The target is a bacterial ComEA family DNA-binding protein.

Target sequence: MKRLRTFLFLALAGIHSAFGAVNLNTATVAELDSVKGIGPSKAQAIVDYRTKNGPFKSLDDLKNIKGFGDKSIARMKDELTVGPAKK

Starting antibody Fv, with its heavy (H:) and light (L:) chains each numbered sequentially: VH: QVQLVQSGAEVKKPGASVKVSCKASGYTFSDQFMHWVRQAPGQGLEWMGRITYVDADTKYAPRLQDRVTMTRDTSTSTVYMELSSLRSEDTAVYYCARLNYEDGDYWGQGTTVTVSS VL: DVVMTQSPLSLPVTLGQPASISCKSSQSLDDGDGVNYLNWFQQRPGQSPRRLIYEATSRASGVPDRFSGSGSGTDFTLKISRVEAEDVGVYYCMQDLESLLTFGQGTRLEIK

A model of the two together, with the target as the first chain:
Amino acid sequence: MKRLRTFLFLALAGIHSAFGAVNLNTATVAELDSVKGIGPSKAQAIVDYRTKNGPFKSLDDLKNIKGFGDKSIARMKDELTVGPAKK
Amino acid sequence: QVQLVQSGAEVKKPGASVKVSCKASGYTFSDQFMHWVRQAPGQGLEWMGRITYVDADTKYAPRLQDRVTMTRDTSTSTVYMELSSLRSEDTAVYYCARLNYEDGDYWGQGTTVTVSS
Amino acid sequence: DVVMTQSPLSLPVTLGQPASISCKSSQSLDDGDGVNYLNWFQQRPGQSPRRLIYEATSRASGVPDRFSGSGSGTDFTLKISRVEAEDVGVYYCMQDLESLLTFGQGTRLEIK
């Protein structure tokens, strides 16, 4: 049961990347860390940024965080979205 | 002034399990990683895995994945690391750590676990 | 897994002399935007580890300026310009580009 739930969660996270983007304004640090190209340091930096500065208005706002530039944003643009801060 | 305070030293026999706690104080609960790192006597640091406070999401080092379980209790600001099927090579100091160089790193004081027959 | 390889593993140094520690990663720690996700930690005898350097070159708060980091891609160096008695300990590199964090084997710095 634990292994089945873990597999389903990982598969859903992978499928979610293919069918829906991770919302920069609501994603947890764990959800961000699951995105290819976003490791623990980048994931934490995203959460810290929006906590201190308010929600992202566009993907380009990632450039305010060291380690995010044109190349990394272009690689990840289909896996990330800027949606409402609350659901 | 964040502090991470770990549970006390443990002596275990091979085949047993150990559960080490790590309580955060001076720290409001936030969306952060808590890492577990161990160090066998005279050896280097080994990352064991991490858990998040918000989701209780876990990732484990592949070498330990079958034997390690991490949990957390948000009401007490405490994370736990449980290692099962203990062997003599699991004798180590076990650290919890919050690693965020912009806000500051915090390490627990370490918990010595001794596995001996 | 990203393998981190340190050299030397043992480093005896005379007080006041420089020290240099190498760390090589099995894959690039720069994801294309010029930041290298390489950290250096110091562990003094009997103490928990302490971060010295993050992002390959940036000193953590409170770390003396005699510590410096350099390198990029797969090759990184920690330098101590003038070793002091309090610098005795083991030094580890660690990568946090990938979710599975990995440490180097450690370099034991000793005063001879």

However plausible, the structures and binding effects described here are predictions, not measurements.

If H:Y101->D and L:D96->S are made, the binder is predicted to bind the target better than the starting design does. In CDR-H3, the aspartate keeps the tyrosine's hydrogen bond to target S41. In CDR-L3, L:D96 only grazes target P40 and S41, whereas the smaller serine hydrogen-bonds to S41. That bond may help, though neither mutation is tested alone. This variant becomes the incumbent.

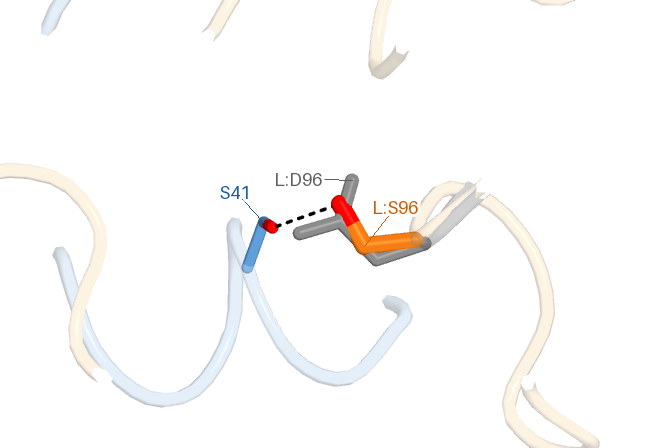
L:D96->S beside target S41, with the old side chain gray, the new one orange and the target blue. These views use one predicted model apiece and draw its polar contacts as dashes; only those that persist from model to model count as bonds in the text.

The H:Q32->L, H:D55->G variant, set against the incumbent, is a weaker binder in the model. H:32 stays marginal to the interface. In CDR-H2, glycine gives up the aspartate's hydrogen bond and packing with target T28, and bonds to target Q44 and D48 disappear elsewhere. These losses probably outweigh removing a negative charge near target E31.

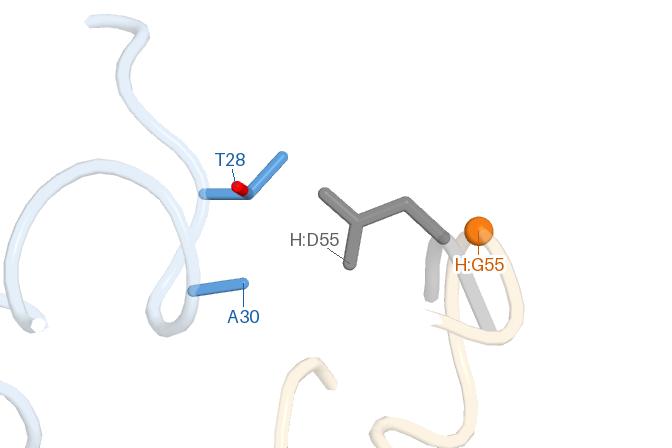
H:D55->G with target T28 and A30.

Predicted binding after H:D57->Y and H:D103->W is much weaker. The tyrosine still rests against target A30 but cannot keep the aspartate's salt bridge to target R3. The tryptophan replaces a like-charge approach to target D48 with packing, which looks harmless. The lost bridge or the added bulk may be responsible.

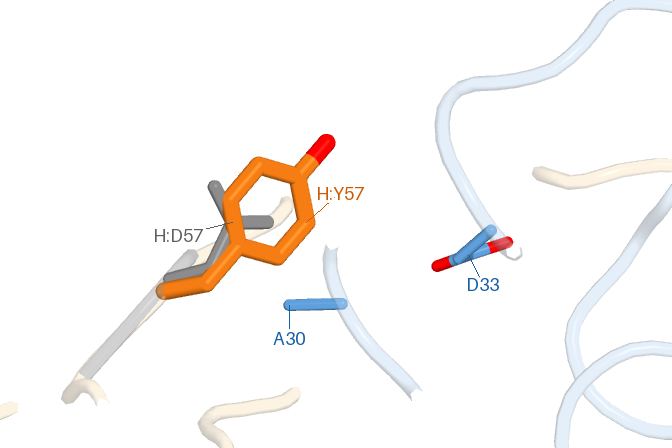
H:D57->Y with target A30 and D33, the old binder superimposed on the new pose.

If L:L97->I and L:L101->I are made, the binder is expected to bind about equally well. L:97 still skims target G39 and P40, and L:101 still lies against P40, as suits an exchange of similar hydrophobic side chains. L:S99 gains a hydrogen bond to the backbone of target D33 without evident benefit. Neither mutation is kept.

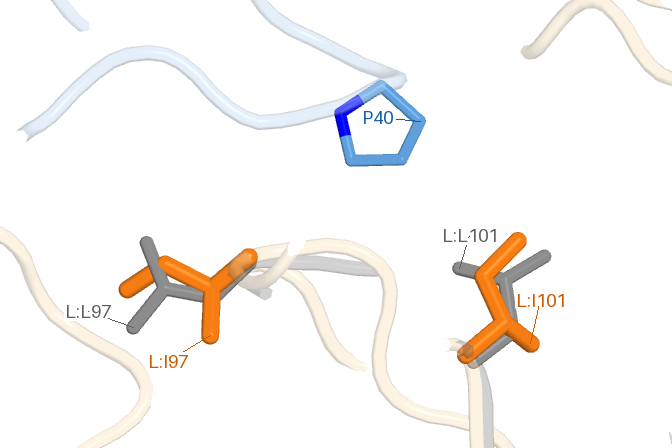
L:L97->I and L:L101->I around target P40.

The H:Q32->N, H:D57->E variant is a weaker predicted binder than the incumbent. The shorter asparagine loses a faint contact with target D48. Glutamate preserves the charge at H:57 and the packing against target A30, yet the salt bridge to target R3 is gone, suggesting that side-chain length matters as well as charge.

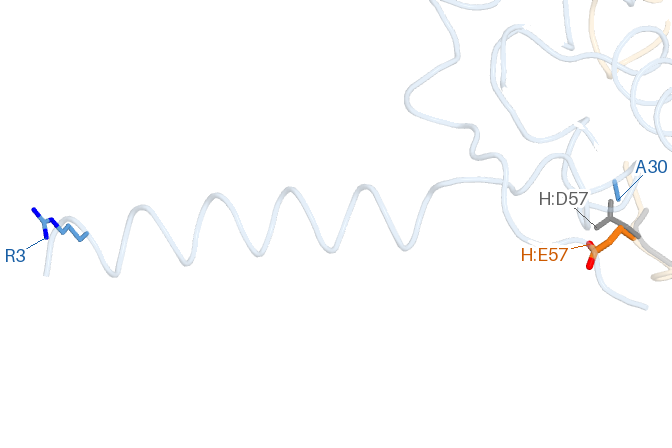
H:D57->E with target R3 and A30.

Computed binding after H:D31->Y is weaker. This CDR-H1 aspartate nestles against target T28 and V29 and hydrogen-bonds to the V29 backbone, while its own backbone bonds to target Q44. Tyrosine trades all this for packing against target V47. V29 begins a helix, where exposed backbone NH groups welcome a short, negative side chain, which likely explains the preference.

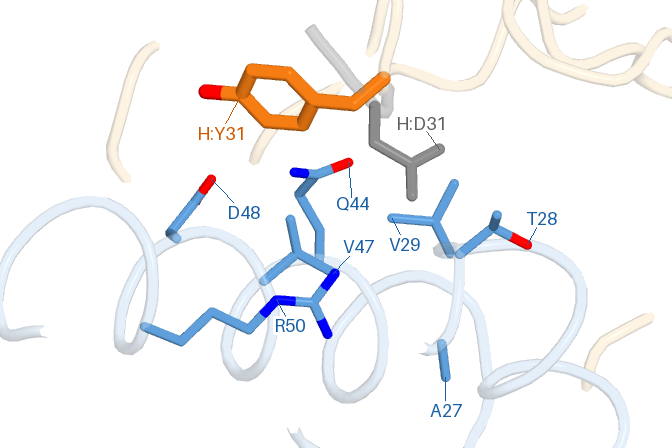
H:D31->Y among target residues including T28, V29, Q44 and V47.

With H:Q32->D and L:S96->D, the binder is predicted to bind far worse. Restoring aspartate at L:96 removes the serine's hydrogen bond to target S41. H:D32 remains peripheral but puts a negative charge where glutamine approached target D48. Either change could contribute, and the incumbent stays.

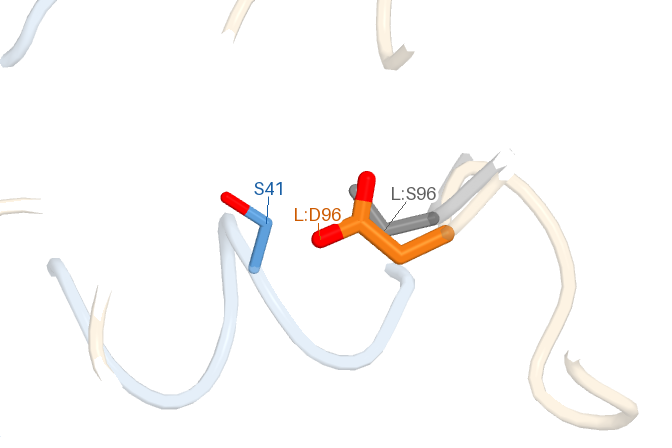
L:S96->D beside target S41.

Set against the incumbent, the H:D55->N, L:S58->Q variant is modelled as a weaker binder. Although similar in shape to aspartate, asparagine loses the hydrogen bond and close packing with target T28. In CDR-L2, L:58 only brushes target K66 either way, so the loosened hold on T28 is the likelier cause.

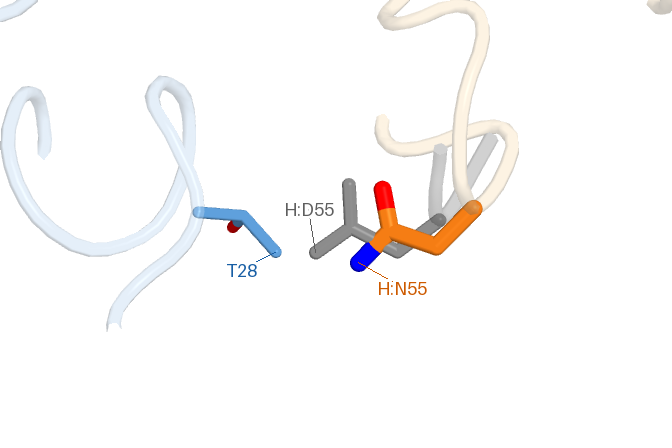
H:D55->N with target T28, the old binder superimposed on the new pose.

Binding after H:Y53->W and L:N36->S is predicted to be stronger. Neither position has a lasting contact with the target, before or after, so direct contacts do not explain the gain. Elsewhere, L:L97 forms a backbone-to-backbone hydrogen bond with target G39, and L:S99 bonds to the backbone of target D33, perhaps because the loops settle differently. Both mutations enter the incumbent.

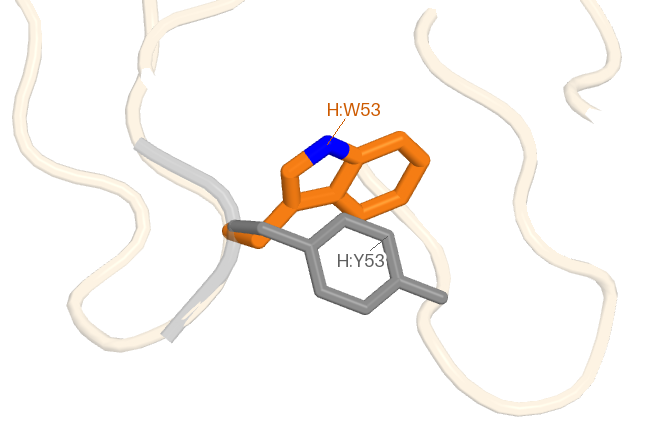
H:Y53->W, with no target residue near enough to draw.

If H:D101->S and L:D31->E are made, the binder is expected to bind worse. The serine loses the hydrogen bond to target S41. In CDR-L1, glutamate keeps the salt bridge to target K42 but not the one to target R75, and nearby L:D33 loses bonds to the backbone of target G69 and K71. The longer acid may fit this basic patch less well.

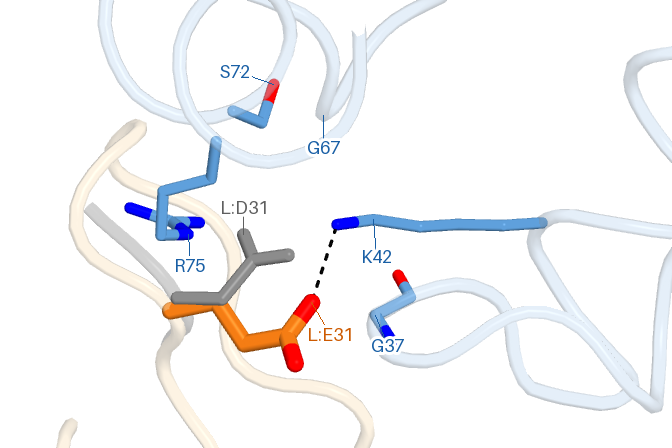
L:D31->E among target residues including K42, S72 and R75.

The L:D31->G, L:S96->D variant is computed to be a far weaker binder than the incumbent. Glycine has no charge to pair with target K42 and R75, and L:D96 again fails to hydrogen-bond to target S41. H:D103 also loses its salt bridge to target K52. Removing these polar links together plausibly accounts for the large drop.

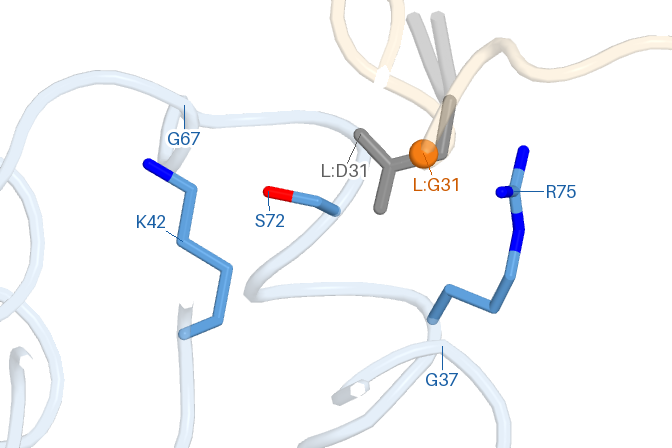
L:D31->G among target residues including K42, S72 and R75.

Modelled binding after H:F33->I and L:Y37->N is much weaker. The phenylalanine spreads across target V29, D33, P40 and A43, while isoleucine covers only V29 and P40. Asparagine replaces the tyrosine's packing against target S41 and K42 with a hydrogen bond to K42, and L:D31 loses its salt bridge to target R75. New heavy-chain contacts, including a bridge from H:R98 to target D48, apparently cannot replace the broad aromatic surfaces.

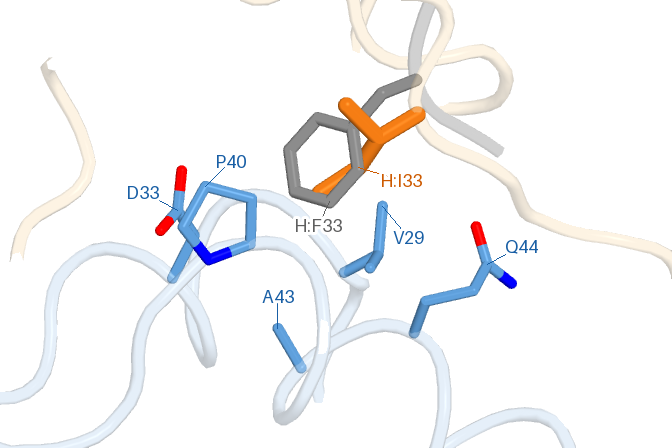
H:F33->I with target V29, D33, P40, A43 and Q44.

If H:D31->H is made, the binder is predicted to bind far worse. Histidine keeps the backbone hydrogen bond to target Q44 and, like tyrosine, reaches target V47. It too loses the packing against target T28 and V29 and the bond to the V29 backbone. This strengthens the inference that aspartate's fit at the helix start is what matters here.

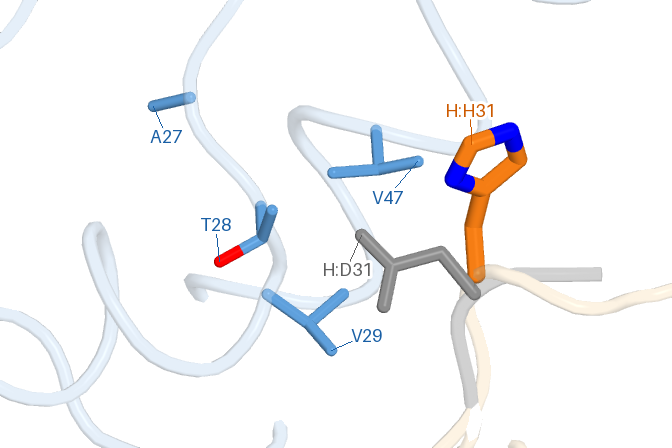
H:D31->H with target A27, T28, V29 and V47.

The H:D55->R, L:Y37->E variant, compared with the incumbent, is a far weaker predicted binder. It cannot be placed reliably on the target, so its new contacts are unknown. Arginine might seem a good partner for target E31, but the mutations remove both the aspartate that bonds to target T28 and the ring that lies against target S41 and K42.

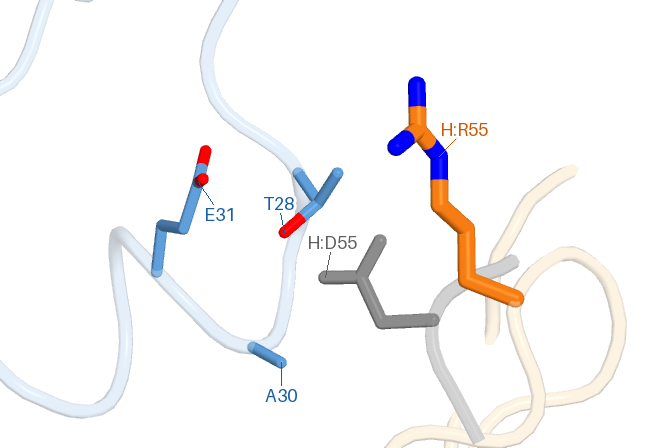
H:D55->R with target T28, A30 and E31.

Expected binding after H:Q32->E and H:D101->Y is much weaker. Tyrosine at H:101 now only grazes target S41, although it made a hydrogen bond there in the starting design. H:E102 again comes close to the like-charged target D48, and H:E32 adds acid at the interface edge. The lost bond and charge repulsion may both contribute.

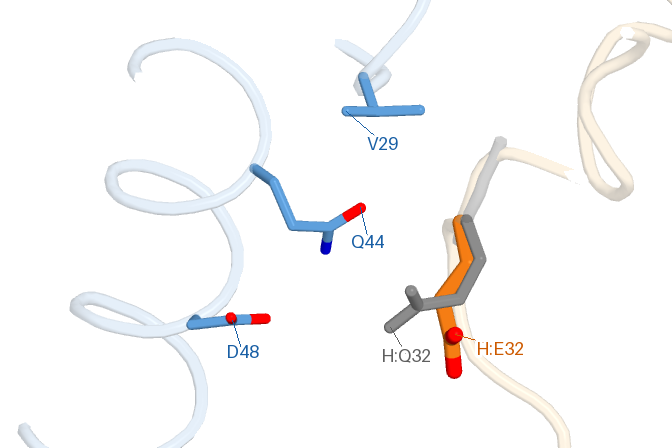
H:Q32->E with target V29, Q44 and D48.

If L:L97->D is made, the binder is predicted to bind better. The leucine's backbone hydrogen bond to target G39 gives way to glancing contact with G39 and P40, and L:S99 loses its bond to the backbone of target D33. The contacts do not explain the improvement. The variant becomes the incumbent.

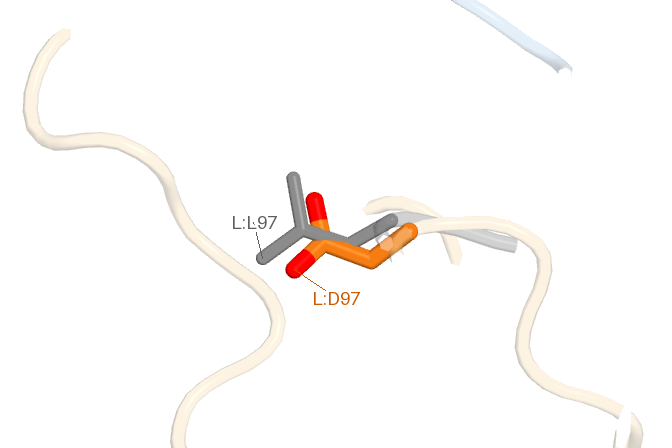
L:L97->D, with no target residue near enough to draw.

Computed binding after H:T52->S and H:D101->G is weaker. Without threonine's methyl group, H:52 no longer sits snugly against target V29 and A30, and glycine loses the hydrogen bond to target S41. L:L101 also slips off target P40. A new salt bridge from H:D31 to target R50 does not appear to compensate, and neither mutation is kept.

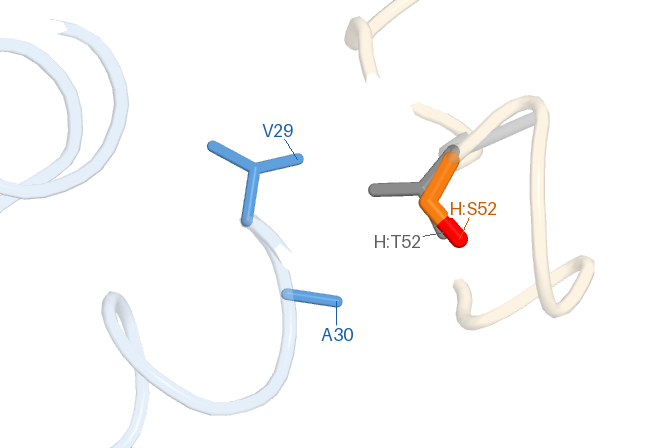
H:T52->S with target V29 and A30.

The best design overall carries H:Y53->W, H:Y101->D, L:N36->S, L:D96->S and L:L97->D. It is predicted to bind far better than the starting design, with a confidently modelled interface.

Final sequence: VH: QVQLVQSGAEVKKPGASVKVSCKASGYTFSDQFMHWVRQAPGQGLEWMGRITWVDADTKYAPRLQDRVTMTRDTSTSTVYMELSSLRSEDTAVYYCARLNDEDGDYWGQGTTVTVSS VL: DVVMTQSPLSLPVTLGQPASISCKSSQSLDDGDGVSYLNWFQQRPGQSPRRLIYEATSRASGVPDRFSGSGSGTDFTLKISRVEAEDVGVYYCMQSDESLLTFGQGTRLEIK

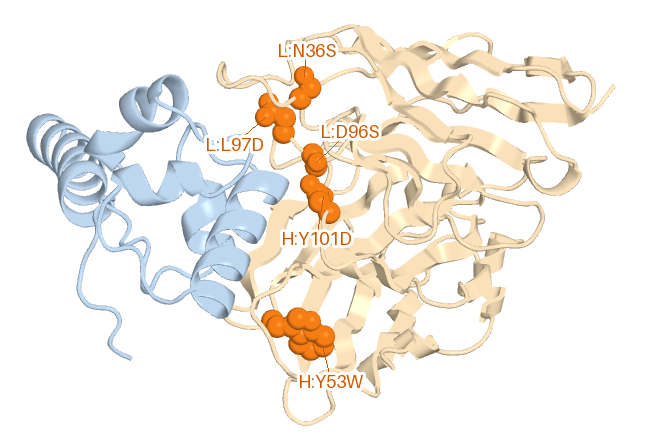
The final complex, with the target pale blue, the binder pale orange and side chains that differ from the start as orange spheres.

Against this target, the predictions favor short polar side chains, precisely placed around aromatic packing. Target T28 and V29 are best met by aspartates at H:31 and H:55, with H:T52 and H:D57 alongside at target A30. Target S41 suits hydrogen bonds from H:D101 and L:S96. The basic patch at target K42 and R75 suits L:D31, while L:D33 holds the nearby target backbone. H:F33 and L:Y37 supply rings to cover target V29 and P40 through K42, and either leucine or isoleucine serves at L:101. The predictions also favor L:D97 and the pairing of H:W53 with L:S36, for reasons the contacts leave open.

They disfavor rings at H:31 most clearly, since those mutations are tested alone. On the less direct evidence of paired mutations, they also argue against lengthening or removing the contacting aspartates, shrinking H:F33 or L:Y37, replacing H:Q32, and returning aspartate to L:96.